# Designing a minibinder for a PqqD family protein

Our target is a PqqD family protein from Chloroflexota.

Target sequence: MKRIEITLRDQPHQSPNAVSETVDGQAVIINLAKGTYISLNETGSFLWDRLDGKTSLESIAQALAEAYDVDITITRPDVLDLARELLHEGLITLAAERA

Starting binder: MIEKENESLQEFFNWIKKNKEKIPKDKKDFEKLEKELLKYVEKEEDKIVKIAMKTLIKYLKDQ

Co-folded model of the target and the binder:
């Protein structure tokens, strides 16, 4: 069953189909299903490193806003946009549904 | 965000897929394979591609 809509309340985790290494604050992620790779800039890597299945996208947006002195009204949509892209590529999955 | 392909990484990935069942599970034999793969990695000039190849080797080790 696919989720096609992601929200700030979701707590995504890195997919088992993604393997990655972060070097110098930049994540390099391999898509094991396609044999392709991406690299993320510093702020994207900040998000990626926190996708542990226990941290909401809202919490990550707040942490980004504080860490980089950026308004939360900017970080919330940016976090959602990147999370949507990662979900579309199968590099993250959503936490198991709760009752 | 743009997914990237690289010829060396694609060859490396395709070799893994084709030979997945033949990859040594014995630690000693895997270390021999790992040394050979790292020689291949050292030939790459692109830092990101090298990181990706090393990440794949680590993935194989953890299987």
């Amino acid at each position: 069953m696919k989720r096609i809509e992601i929200t700030l309340r979701d707590q995504p985790h890195q997919s088992p189909n993604a393997v990655s290494e972060t070097v110098d604050g930049q994540a390099v992620i391999i898509n094991l299903a396609k044999g392709t790779y991406i690299s993320l800039n510093e702020t994207g890597s900040f998000l990626w490193d926190r996708l542990d299945g226990k941290t909401s996208l809202e919490s990550i947006a707040q942490a980004l806003a504080e860490a980089y002195d950026v308004d939360i009204t900017i970080t919330r949509p940016d976090v959602l946009d990147l999370a949507r892209e990662l979900l579309h590529e199968g590099l993250i999955t959503l936490a198991a549904e709760r009752a | 965000m743009i997914e990237k392909e690289n010829e060396s990484l694609q060859e490396f990935f395709n070799w893994i897929k084709k030979n997945k069942e033949k990859i040594p599970k014995d630690k000693k034999d895997f270390e021999k394979l790992e040394k050979e793969l790292l020689k291949y990695v050292e030939k790459e000039e692109d830092k990101i591609v090298k990181i990706a190849m090393k990440t794949l080797i680590k993935y194989l080790k953890d299987q």

Every structure here is modeled, and every verdict on binding is a prediction from those models, not a measurement.

## 1. A52M

We begin in the binder's third helix, where Ala52 rests against the target's Ile30. Methionine here is predicted to impair binding. It reaches target Val28 too, but binder Ile48 and Ile51 each lose a contact, suggesting that the longer side chain crowds its neighbors.

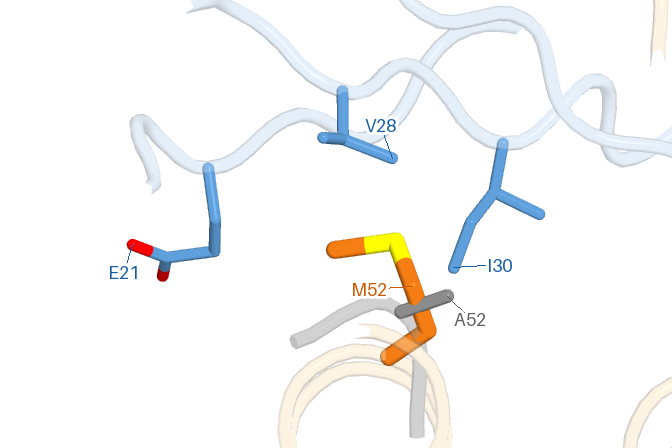
A52M, with the old side chain in gray, the new in orange, and target Glu21, Val28 and Ile30 in blue. Only one of the repeated predictions is pictured each time, with dashes for its possible hydrogen bonds; only those that persist from model to model count as bonds in the text.

## 2. K58R

Farther along that helix, Lys58 forms a salt bridge with target Glu21. Arginine leaves predicted binding about the same. The bridge survives, so either positive side chain seems to serve, and we keep lysine.

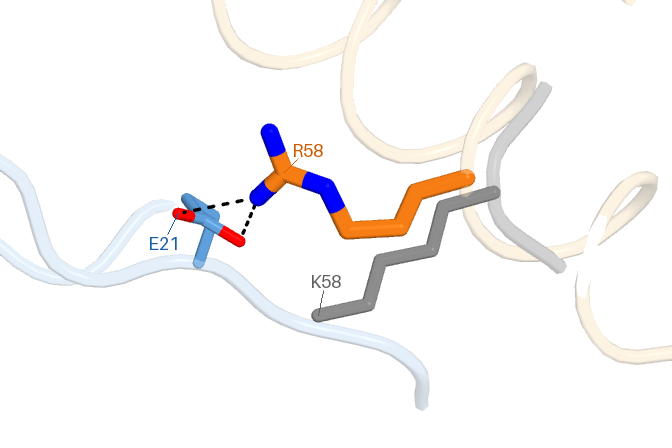
K58R beside target Glu21.

## 3. V49T + T55K

Now we change two residues in the same helix: Val49, which touches target Tyr37, and Thr55, which lies against target Val19, Ser20 and Ile30. The result is a large predicted loss. No reliable bound arrangement emerges, so we cannot apportion the blame.

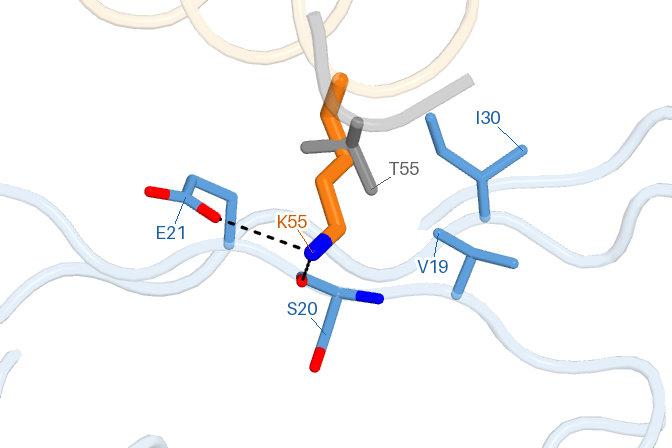
T55K with target Val19, Ser20, Glu21 and Ile30.

## 4. A52W

Back at binder Ala52, over target Ile30, we try tryptophan. This is predicted to impair binding severely. The binder cannot be placed with confidence, plausibly because the double ring has no room.

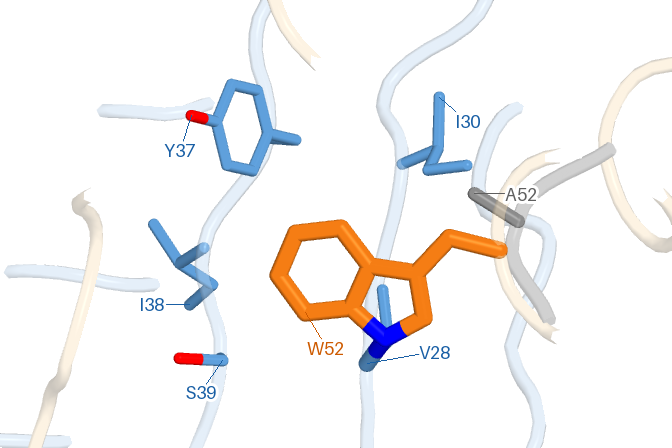
A52W near target Val28, Ile30 and Tyr37.

## 5. F13W

In the binder's first helix, Phe13 contacts Leu32 and Gly35 of the target. Tryptophan brings a predicted gain. It still lies against Leu32 and adds a hydrogen bond to that residue's backbone, although binder Gln10 loses its bond to target Gly35. The likely advantage is the ring NH, a donor that phenylalanine lacks. This variant becomes the parent sequence.

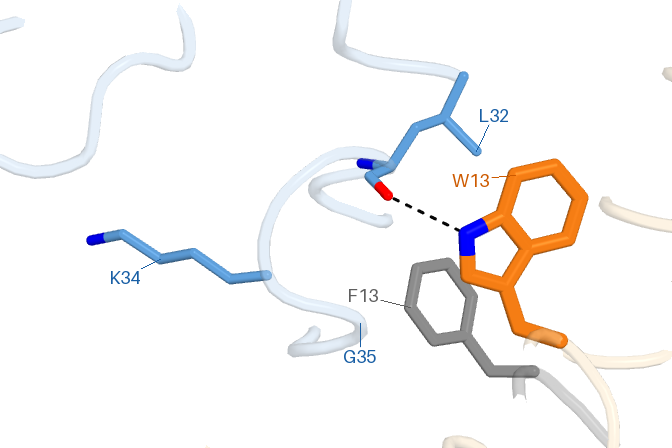
F13W beside target Leu32, Lys34 and Gly35.

## 6. K4Y + W13F

Lys4, in the binder's opening loop, touches target Tyr37 and shares a backbone hydrogen bond with it. We make it tyrosine and revert Trp13, the partner of target Leu32. Together, the mutations are predicted to impair binding. Tyr4 keeps both interactions, while Phe13 gives up the bond to Leu32, which may explain the loss.

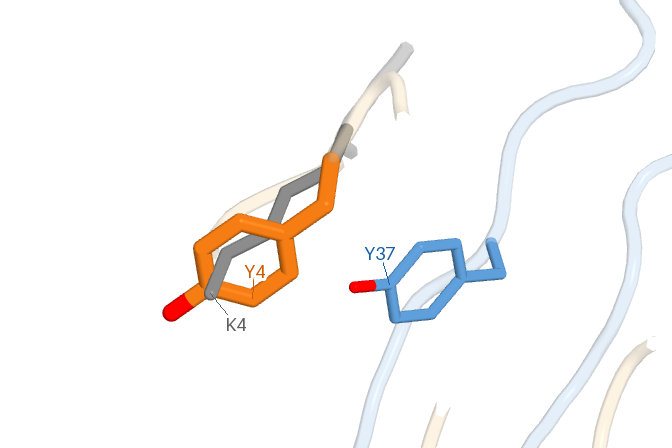
K4Y next to target Tyr37.

## 7. D46F

Binder Asp46 sits in a loop, just grazing target Tyr37. With phenylalanine, we see a large predicted loss and no dependable model of the complex. So faint an original contact does not explain the result.

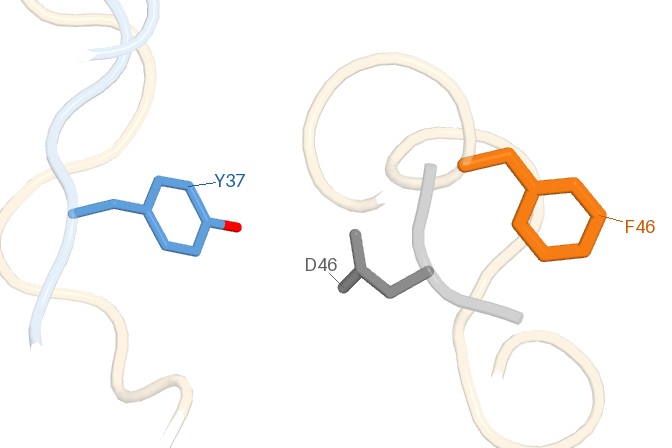
D46F near target Tyr37.

## 8. V49T

Here we change only binder Val49, which leans on target Tyr37. Threonine is predicted to impair binding greatly, even though it makes a hydrogen bond to that tyrosine. The two side chains are similar in size, so the site probably prefers a nonpolar methyl to a hydroxyl that must shed water.

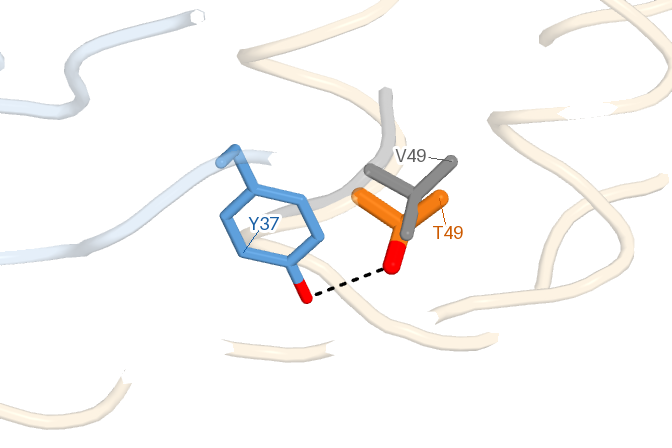
V49T beside target Tyr37.

## 9. M1Y + A52V

Binder Met1 nestles among target Ile38, Leu40, Leu82 and Leu86, while Ala52 meets target Ile30. Enlarging both gives a large predicted loss. Tyr1 bonds to target Glu85 but leaves Leu86; Val52 reaches target Tyr37, from which binder Val49 disengages. Either mutation could be upsetting the fit.

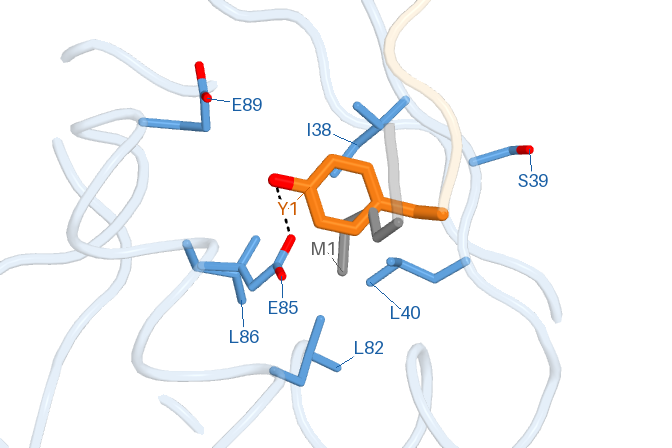
M1Y among target Ile38, Leu40, Leu82, Glu85 and Leu86.

## 10. A52F

What about phenylalanine where binder Ala52 meets target Ile30? The predicted loss is large, with no credible placement of the binder. Alongside methionine and tryptophan, this points to a tight space.

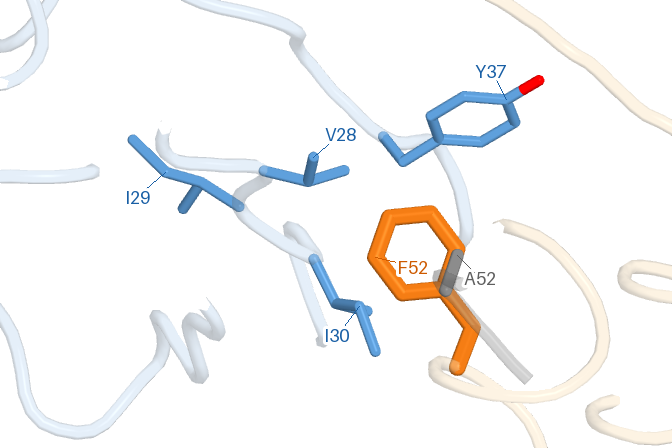
A52F with target Val28, Ile29, Ile30 and Tyr37.

## 11. K4A + T55Y

We trim binder Lys4, beside target Tyr37, and enlarge binder Thr55, which covers target Val19, Ser20, Glu21 and Ile30. This variant is predicted to impair binding sharply. Its bound structure is uncertain; crowding at position 55 is possible, but we cannot separate the two effects.

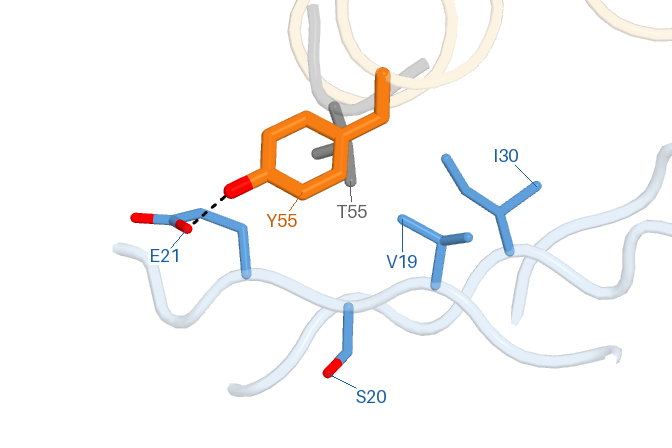
T55Y with target Val19, Ser20, Glu21 and Ile30.

## 12. I2N + K4Y

Binder Ile2 only brushes target Tyr37 and Ile38, while binder Lys4 pairs with the backbone of Tyr37. Replacing both is predicted to improve binding, and the pair joins the parent sequence. Their contacts hardly change, leaving the gain unexplained. Asparagine may suit a position so loosely engaged, but neither mutation can claim the credit alone.

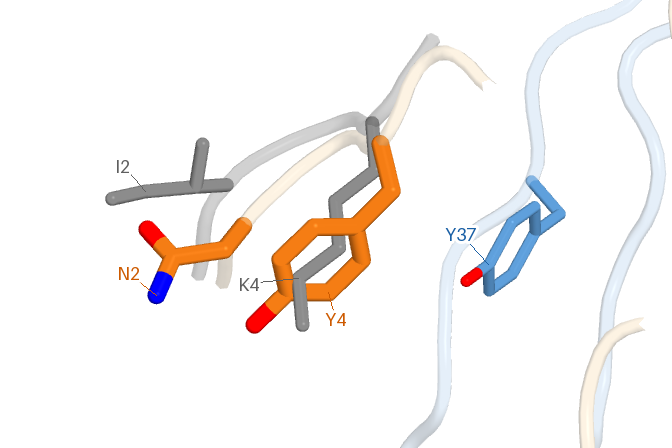
I2N + K4Y near target Tyr37.

## 13. I48E + T55L

Binder Ile48 touches target Val28 and Tyr37, and binder Thr55 covers the patch around target Ser20. Changing them yields a predicted loss. Glu48 bonds to target Ser39 but leaves Val28. Leu55 keeps its neighbors, yet the bridge from binder Lys58 to target Glu21 disappears. Both missing interactions may contribute.

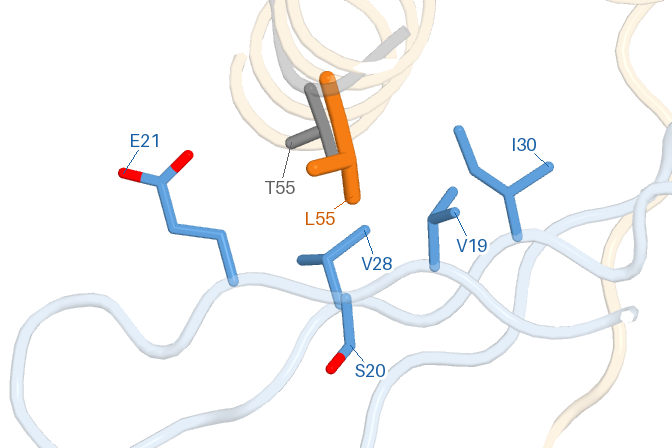
T55L near target Val19, Ser20, Glu21 and Ile30.

## 14. Y4V

We return to binder Tyr4, backbone to backbone with target Tyr37. Valine is predicted to improve binding, and we carry it forward. Both the bond and the packing persist, and binder Glu5 now touches target Thr36. Perhaps valine's branched side chain favors the extended shape needed to pair with a strand.

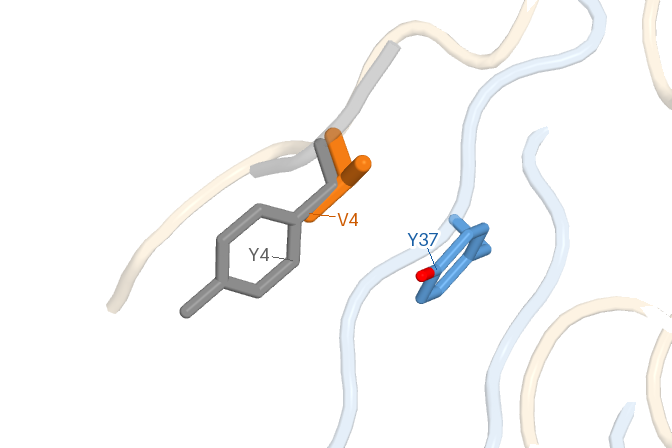
Y4V alongside target Tyr37.

## 15. I48L + V49T

Binder Ile48 and Val49 both press on target Tyr37, and Ile48 also reaches target Val28. This pair of mutations is predicted to impair binding. Leu48 loses Val28 and Thr49 scarcely meets Tyr37; new contacts elsewhere apparently fail to compensate.

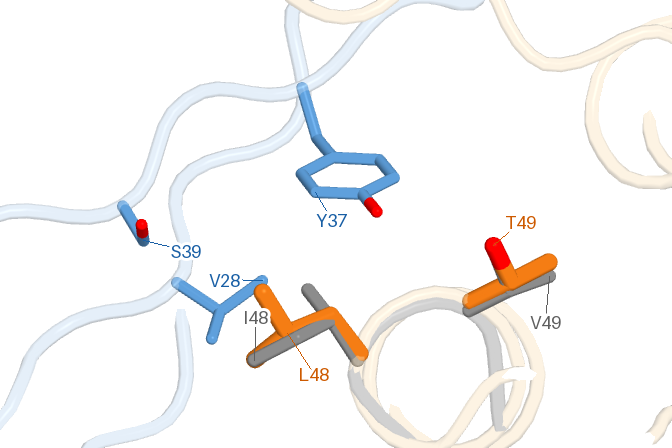
I48L + V49T with target Val28, Tyr37 and Ser39.

## 16. N6V + V49T

Asn6, in the binder's opening loop, skims target Tyr37, which binder Val49 contacts more fully. Mutating both produces a large predicted loss. The binder shifts: Val6 meets target Thr36, Ile38 and Glu89, Thr49 bonds to Tyr37, and Met1 leaves target Ile38 and Glu85. The new contacts seem a poor trade for the original placement.

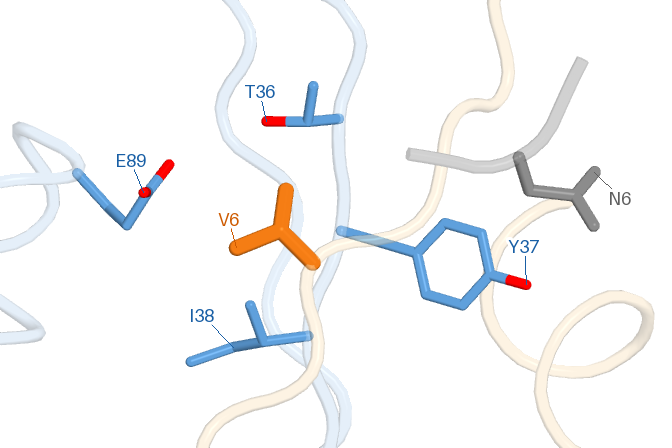
N6V near target Thr36, Tyr37, Ile38 and Glu89, with the old binder overlaid on the new pose.

## 17. N6V

Now we isolate the mutation at binder Asn6, on the fringe of target Tyr37. The predicted loss is again large. Val6 finds no lasting partner, the binder shifts, and its Met1 lets go of target Ile38 and Glu85. Asparagine may therefore help shape the loop.

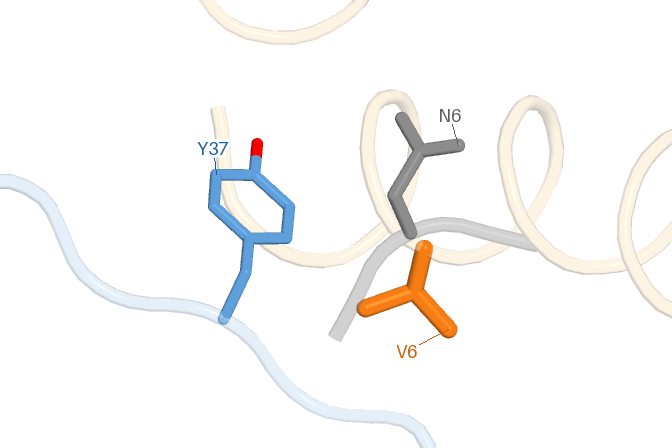
N6V near target Tyr37.

## 18. V49T

On the current parent sequence, we retest threonine for binder Val49, against target Tyr37. It is predicted to impair binding substantially, and this time it hardly reaches the tyrosine. With or without a hydrogen bond, threonine appears a poor substitute for nonpolar packing.

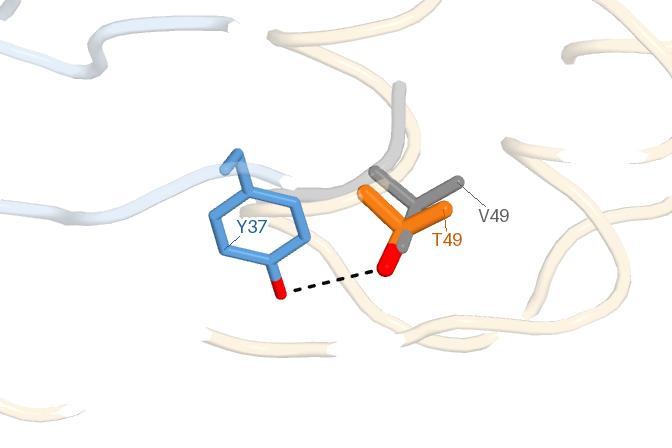
V49T next to target Tyr37.

## 19. T55K

We put lysine alone in place of binder Thr55, over target Val19, Ser20, Glu21 and Ile30. A predicted loss follows. Despite its positive charge, Lys55 does not engage Glu21, and binder Lys58 loses its bridge there. The longer chain probably disturbs the local fit.

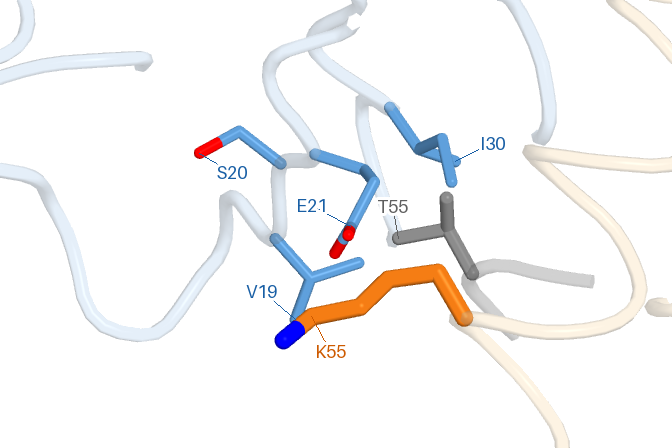
T55K beside target Val19, Ser20, Glu21 and Ile30.

## What this target wants

The best design carries I2N + K4V + F13W, for a large predicted gain over the start and a confidently modeled interface.

Final binder: MNEVENESLQEFWNWIKKNKEKIPKDKKDFEKLEKELLKYVEKEEDKIVKIAMKTLIKYLKDQ

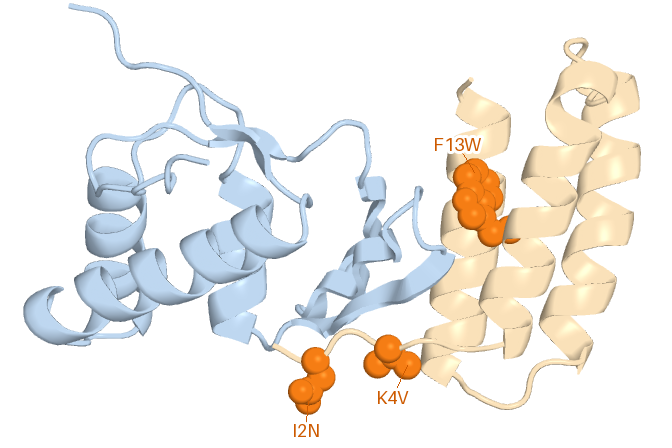
The final complex, with the target pale blue, the binder pale orange, and side chains that differ from the start as orange spheres.

So what do the predictions favor? In the binder's opening loop, they favor valine at position 4, paired with the backbone of target Tyr37, and keeping Asn6. Met1 lies against target Ile38 and the helix bearing Glu85 and Leu86, though neither its role nor that of binder Asn2 is tested alone. At binder position 13, they favor tryptophan, which both touches target Leu32 and bonds to its backbone.

Along the third helix, they favor nonpolar Ile48 and Val49 against target Tyr37, tiny Ala52 and compact Thr55 over target Ile30, and lysine or arginine at 58 opposite target Glu21. They argue against bulk at binder position 52, lysine at 55 and threonine at 49. They also warn against assuming that a light contact is free to change: valine for binder Asn6 and phenylalanine for binder Asp46 each bring a large predicted loss.